Student: The target is a cytoplasmic cystatin from Acari: MFASQVRPEVESRAGKTFAEFTPLKYKTQLVNGVNYFIKVRVGADQHIHIRAHKAFSGEVTFSAHQEDKSLEDEIVHFQ

The starting nanobody, numbered sequentially along its chain, is: DVQLVESGGGLVQPGGSLRLSCAASESIADVPLMAWYRQGPGEQRELVAVIDDDGNTDRADSVKGRFTISRDNAKNMVYLLMSNLRPEDTAVYYCNRDDERPWGQGTQVTVSS

Here is the predicted structure of the unmutated complex.
Amino acid sequence: MFASQVRPEVESRAGKTFAEFTPLKYKTQLVNGVNYFIKVRVGADQHIHIRAHKAFSGEVTFSAHQEDKSLEDEIVHFQ
Amino acid sequence: DVQLVESGGGLVQPGGSLRLSCAASESIADVPLMAWYRQGPGEQRELVAVIDDDGNTDRADSVKGRFTISRDNAKNMVYLLMSNLRPEDTAVYYCNRDDERPWGQGTQVTVSS
């Protein structure tokens, strides 16, 4: 899983250093490559959802994230 | 742990066809994405085709119109139907679910006259 590859940019954009960065589950959307929407545990009972894109070229880019998610929050296709 | 075993590769002439198979040891019905990759001699592994858990598919431009990915959730199989094969399609082909799981051994496809 490439979630760790985008961790530095997620932390920079969030203005935080997370205690952990553990991907738990994901959903996808096919858009000239793949958008991945990933639930990531970042601390004790602390979660975020991130969106990243993998192009067919192999390039991975961080797009956006949502903070303050629970373990139970459904992953949705967000912008 | 889910294991993925690729098969169906071989030697074919340009213009020929092959169907690759990917056998999963556990259910793939709820796996959000199954993918085929390939790695040619001296090249990095590249993403070739994807299929999501709703059956939507996409593929790299270099194989558009020639390769079709499919999945059979009842048999825990993913397939890559390759047609109109070219020498540049020569590679080891790998199937993967794009999570933390390791790569299989792959299956060799060689397109040569």

Tutor: All structures and binding changes here are a model's predictions, and none is an experimental observation.

Student: What happens with V50Y/D98F?

Tutor: The binder's Val50, in CDR2, rests on the target's Leu30 and Val34. Its Asp98, in CDR3, packs against and hydrogen-bonds to target Tyr36, and forms a salt bridge with Lys54. This variant is a far poorer predicted binder, with no reliable placement on the target. Two large rings may crowd the interface, and phenylalanine can make neither of aspartate's polar bonds. The starting design remains the template, the best so far, on which each variant is built.

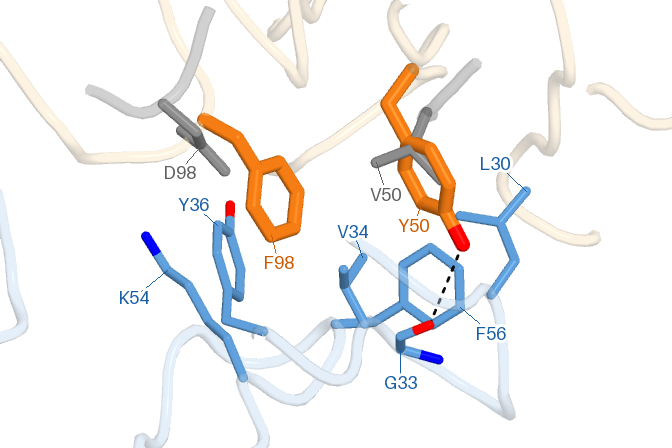
V50Y/D98F near target Leu30, Val34, Tyr36 and Lys54, with old side chains in gray, new ones in orange and target residues in blue. Throughout, dashed lines are the polar contacts of just the one model drawn; the text follows the consensus of the predictions, so the two can differ.

Student: And R97A/D98Y?

Tutor: This changes Asp98 along with its neighbor Arg97, whose backbone hydrogen-bonds to target Tyr26. It underperforms badly in silico. The binder shifts, Ala97 has no stable contact, and Tyr98 lies against target Val34, Tyr36 and Phe56. The target's Lys54 loses both its salt bridge and its hydrogen bond from the binder's framework Tyr37, which the added packing apparently cannot offset.

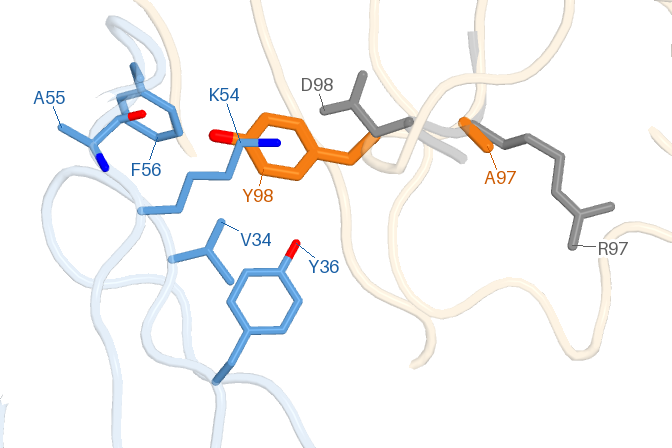
R97A/D98Y near target Val34, Tyr36, Lys54 and Phe56, with the designs superimposed.

Student: What about D58I/D99E?

Tutor: Asp58 in CDR2 leans on target Phe56, while Asp99 in CDR3 packs on target Met1 and shares a backbone hydrogen bond with it. The pair is predicted to be strongly deleterious. Ile58 reaches target Leu30, Gly33 and Phe56, and Glu99 swaps Met1 for a salt bridge with Lys54. Meanwhile the binder's Arg97 loses its bond to Tyr26, and Asp98 its packing on Tyr36. The new contacts may come at the cost of unseating CDR3.

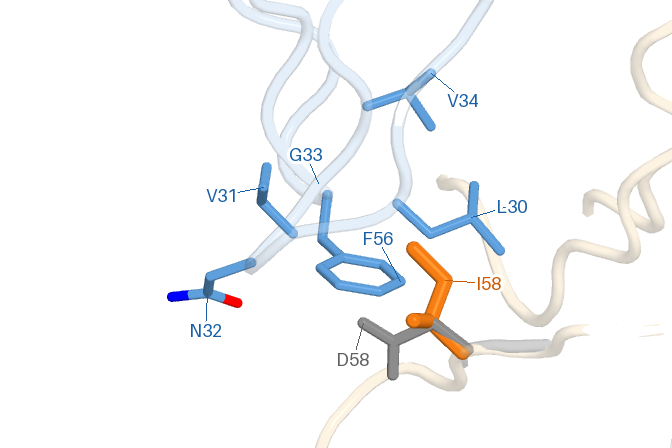
D58I beside target Leu30, Gly33 and Phe56.

Student: How does P32S/R59Y fare?

Tutor: Pro32 in CDR1 sits against target Tyr26, and Arg59 in CDR2 only grazes target Phe56. The result is a much poorer predicted binder. Ser32 keeps the Tyr26 contact and adds a hydrogen bond to target Thr28, while Tyr59 stays marginal. However, the binder's Tyr37 and Arg97 lose their hydrogen bonds, and its Leu33 leaves target Tyr36. Proline's rigid ring may help hold CDR1 in shape.

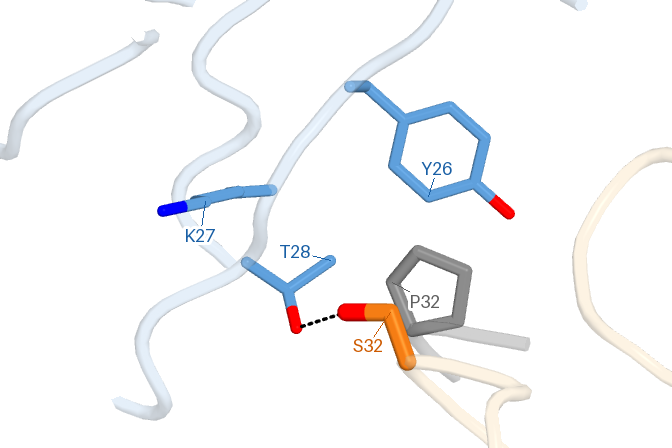
P32S beside target Tyr26, Lys27 and Thr28.

Student: What does L33G/D98R do?

Tutor: Leu33 in CDR1 nestles among target Thr28, Val34 and Tyr36, and Asp98 pairs with target Lys54. The variant falls far below the template in silico, and its position on the target is uncertain. Glycine removes a hydrophobic side chain, and arginine would bring a positive charge near the lysine. Either could be responsible.

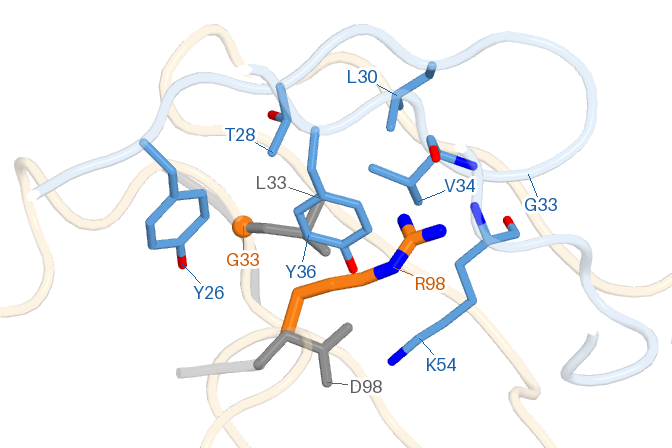
L33G/D98R overlaid on the template's pose, near target Thr28, Val34, Tyr36 and Lys54.

Student: And N56E/D99R?

Tutor: Asn56 in CDR2 just brushes target Leu30, and Asp99 holds target Met1. These replacements are predicted to be deleterious. Glu56 remains peripheral, and Arg99 hardly reaches Met1, so the lost packing and backbone bond there are a plausible cause.

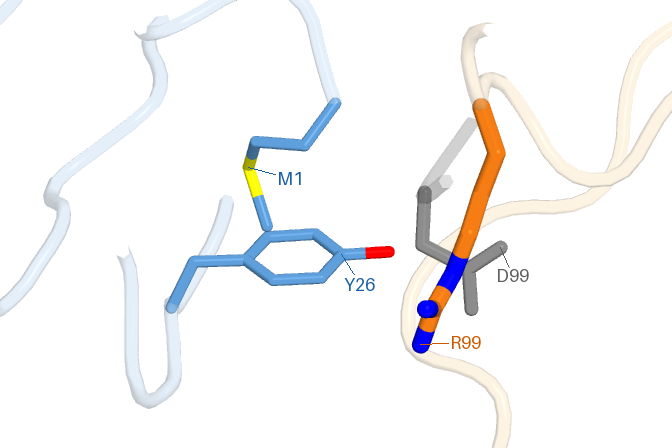
D99R near target Met1 and Tyr26.

Student: What comes of D52S/D98L?

Tutor: Asp52 in CDR2 has only glancing contact with target Thr28 and Leu30, whereas Asp98 bonds to Tyr36 and Lys54. The variant underperforms by a wide margin in silico, with no dependable binding arrangement. Leucine is roughly aspartate's shape but nonpolar, which suggests that shape alone is insufficient at 98, though Ser52 may contribute.

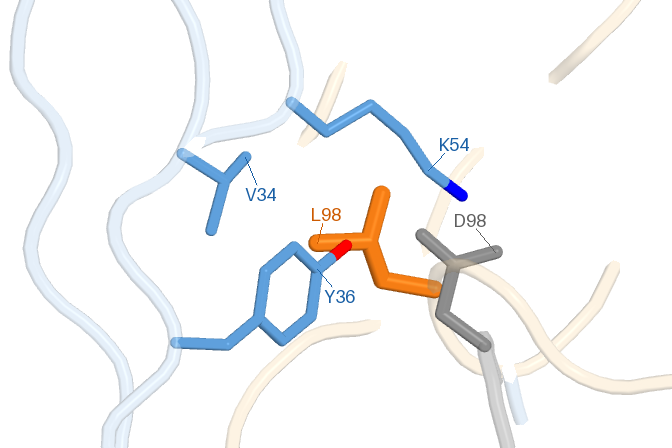
D98L overlaid on the template's pose, near target Val34, Tyr36 and Lys54.

Student: How about D98N/E100Y?

Tutor: Here Asp98, the partner of target Tyr36 and Lys54, becomes its uncharged amide, and CDR3's Glu100, which lies against target Met1, becomes aromatic. This is a poorer predicted binder. Asn98 still hydrogen-bonds to Tyr36 and also packs on Met1 and Tyr26, but Tyr100 scarcely meets Met1. The salt bridge and binder Tyr37's hydrogen bond both vanish, so leaving Lys54 without these partners may be the cost.

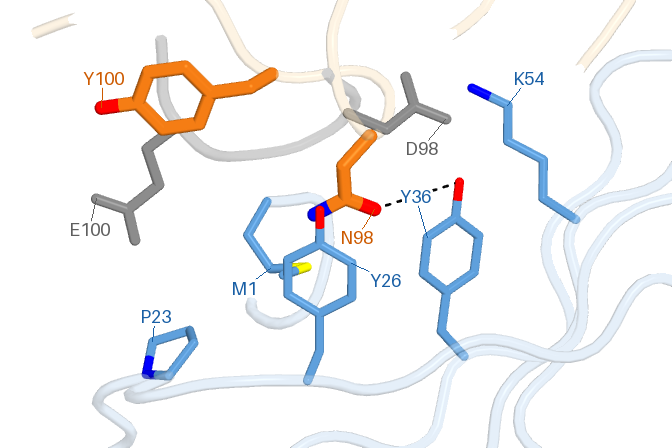
D98N/E100Y near target Met1, Tyr26, Tyr36 and Lys54.

Student: And P32K/D98T?

Tutor: These replace the proline on target Tyr26 and the aspartate bonded to Tyr36 and Lys54. The variant underperforms in silico. Lys32 still contacts Tyr26 and Thr98 keeps the bond to Tyr36, but the binder moves and loses its bonds to Lys54 and Tyr26. Asparagine and threonine at 98 accompany smaller losses than the other substitutes, perhaps because both preserve the Tyr36 hydrogen bond.

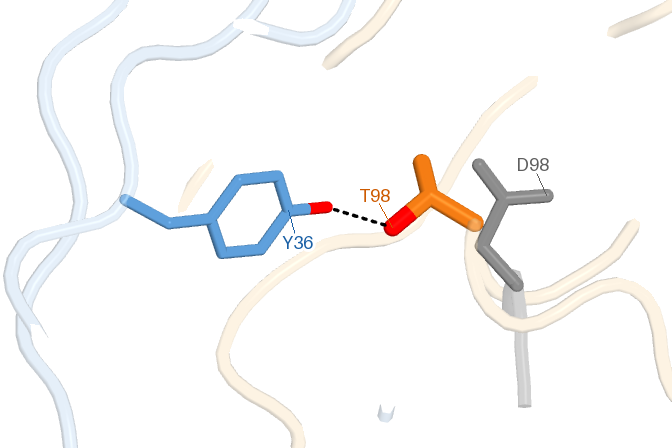
D98T beside target Tyr36, with the designs superimposed.

Student: What happens with L33H/D52M?

Tutor: Leu33 fits against target Thr28, Val34 and Tyr36, while Asp52 skims Thr28 and Leu30. The combination is predicted to be highly deleterious, and no trustworthy pose emerges. A flat, polar histidine probably suits this largely hydrophobic spot less than leucine does, although the longer Met52 could also interfere.

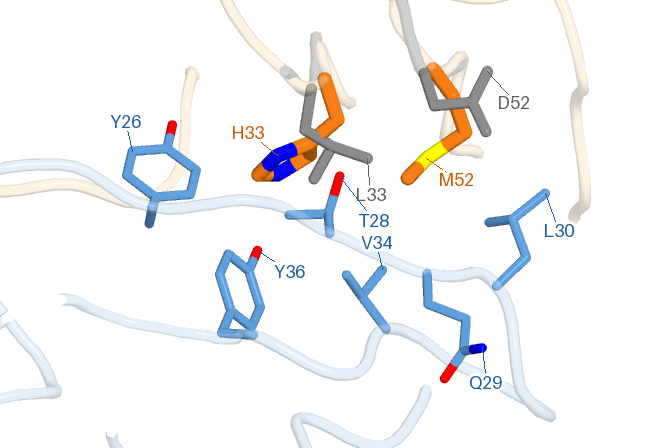
L33H/D52M near target Thr28, Leu30, Val34 and Tyr36.

Student: What about M34L/R59Y?

Tutor: The binder's Met34, in CDR1, has no lasting contact with the target, and its Arg59 is at the fringe of target Phe56. Predicted binding is poorer. Neither new residue engages any further, yet binder Asp98 loses its bonds to Tyr36 and Lys54, and Asp99 takes over the salt bridge. The effect seems indirect, and the edited residues' contacts do not explain it.

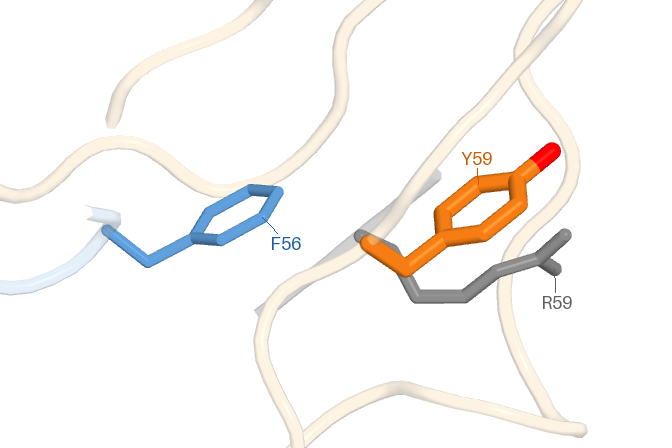
R59Y near target Phe56.

Student: And N56R/R97N?

Tutor: Asn56 lies at the edge of target Leu30, and Arg97 bonds through its backbone to target Tyr26. This variant outperforms the template in silico and takes its place. Arg56 is still peripheral, and Asn97 keeps the backbone bond, which needs no particular side chain. These contacts leave the gain unexplained, and neither replacement can be credited alone.

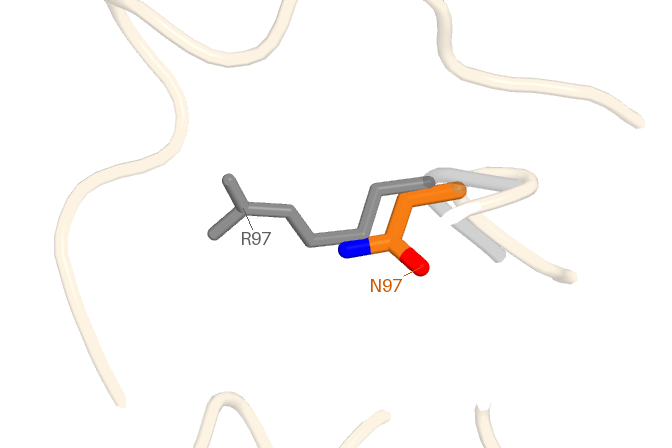
R97N, with no target residue close enough to be drawn.

Student: How does D58K/D99L fare?

Tutor: In the new template, Asp58 rests on target Phe56, and Asp99 no longer has a steady contact. The pair is predicted to be beneficial, and this variant becomes the template. Leu99 packs among target Phe2, Tyr26, Tyr36 and Ile38 and forms a backbone hydrogen bond with Phe2, while Lys58 lies on Leu30. The binder also gains packing from Glu46 to target Ser57, Asp52 to Leu30, and Glu100 to Pro23. Filling an aromatic, hydrophobic patch with leucine is a likely reason, although Lys58 may share the credit.

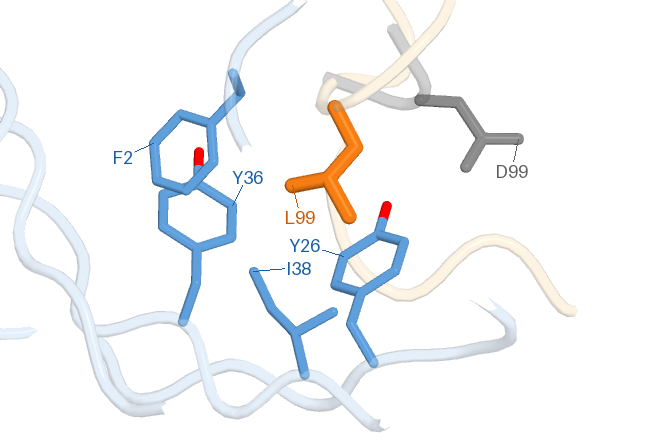
D99L among target Phe2, Tyr26, Tyr36 and Ile38.

Student: What does P32F/K58H do?

Tutor: Pro32 contacts target Tyr26, and Lys58 contacts target Leu30. The variant is a far poorer predicted binder and cannot be placed with confidence. Phenylalanine lacks proline's backbone constraint, and histidine lacks lysine's flexible reach, so either might spoil the fit.

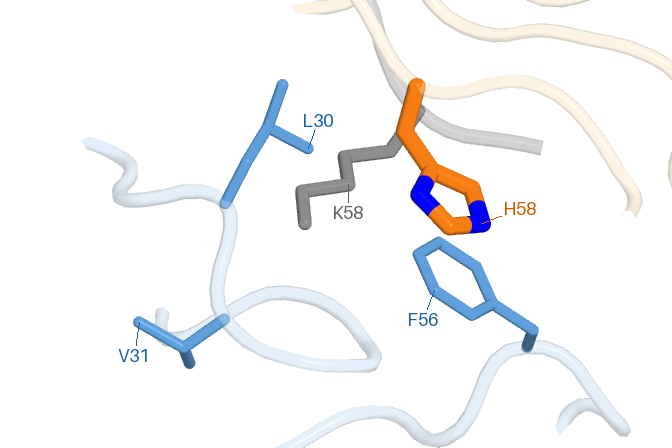
K58H near target Leu30, Val31 and Phe56.

Student: And L33D/L99G?

Tutor: Leu33 covers target Thr28, Val34 and Tyr36, and Leu99 covers Phe2, Tyr26, Tyr36 and Ile38. Replacing both is predicted to be severely deleterious, leaving no convincing pose. Aspartate would put a charge on one hydrophobic patch while glycine empties the other, probably removing much of the packing around Tyr36.

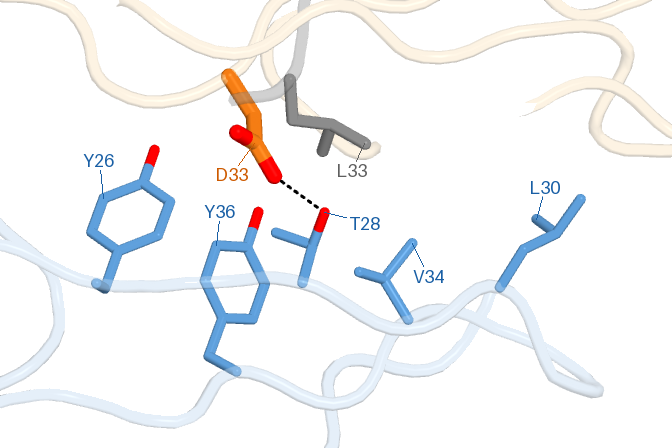
L33D near target Thr28, Val34 and Tyr36.

Student: What about L33F/N97V?

Tutor: This alters the leucine on target Thr28, Val34 and Tyr36, and the asparagine whose backbone bonds to Tyr26. It underperforms heavily in silico, without a well-defined pose. Phenylalanine is hydrophobic but may be too bulky here, and the branched valine could change the shape of CDR3.

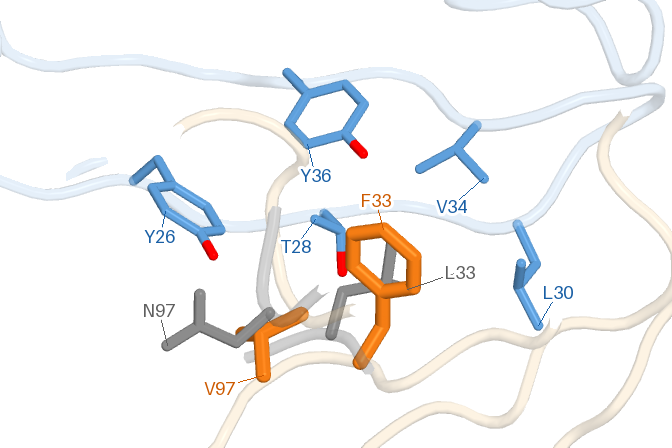
L33F/N97V near target Tyr26, Thr28, Val34 and Tyr36.

Student: And V31T/P32F?

Tutor: In CDR1, Val31 makes only light contact with target Tyr26, while Pro32 packs against it. This is a much poorer predicted binder, again with an uncertain placement. Both variants containing Phe32 behave this way, which casts suspicion on it, though it never appears alone. The template stays.

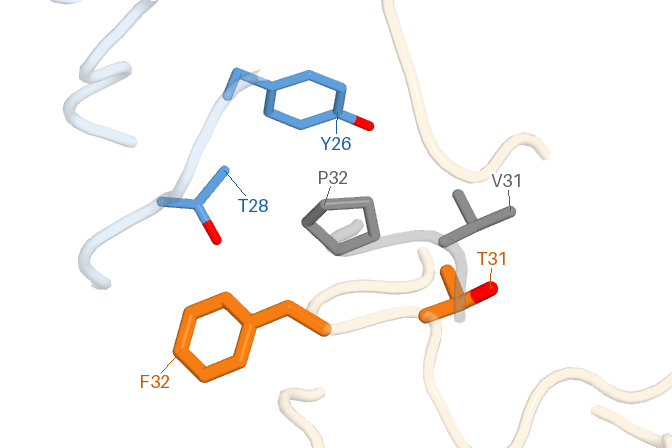
V31T/P32F near target Tyr26 and Thr28.

Student: Which design is best overall?

Tutor: The one carrying N56R/D58K/R97N/D99L. It is a better predicted binder than the starting design, with moderate confidence in its modelled interface.

Its sequence is: DVQLVESGGGLVQPGGSLRLSCAASESIADVPLMAWYRQGPGEQRELVAVIDDDGRTKRADSVKGRFTISRDNAKNMVYLLMSNLRPEDTAVYYCNNDLERPWGQGTQVTVSS

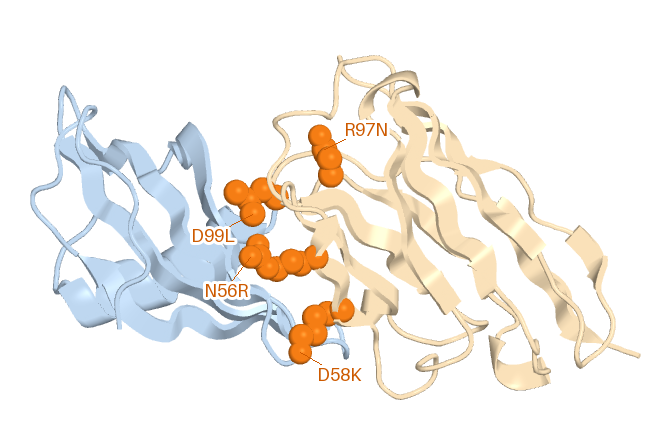
The final complex, with the target in pale blue, the binder in pale orange and the side chains that differ from the start as orange spheres.

Student: So what does this target want from a binder?

Tutor: The predictions favor hydrophobic side chains of moderate size around the target's Tyr26 and Tyr36. Binder Leu33 covers Thr28, Val34 and Tyr36, Leu99 fills the patch by Phe2 and Ile38, and Pro32 sits on Tyr26. In CDR2, Val50, Asp52 and Lys58 pack against target Leu30. The framework matters too, with Leu47 and Ala60 on target Phe56 and Tyr37 hydrogen-bonded to Lys54. Backbone bonds from binder positions 47, 97 and 99 appear to secure the fit.

At 98 the predictions favor keeping the small, polar aspartate, although in the final model it only packs on target Tyr26, so its original salt bridge may be dispensable. They disfavor glycine, charge or a ring at 33, the loss of proline at 32, bulky or nonpolar residues at 98, and new contacts bought by breaking the bonds to Tyr26 and Lys54. Since the replacements all come in pairs, each preference at a single position remains an inference.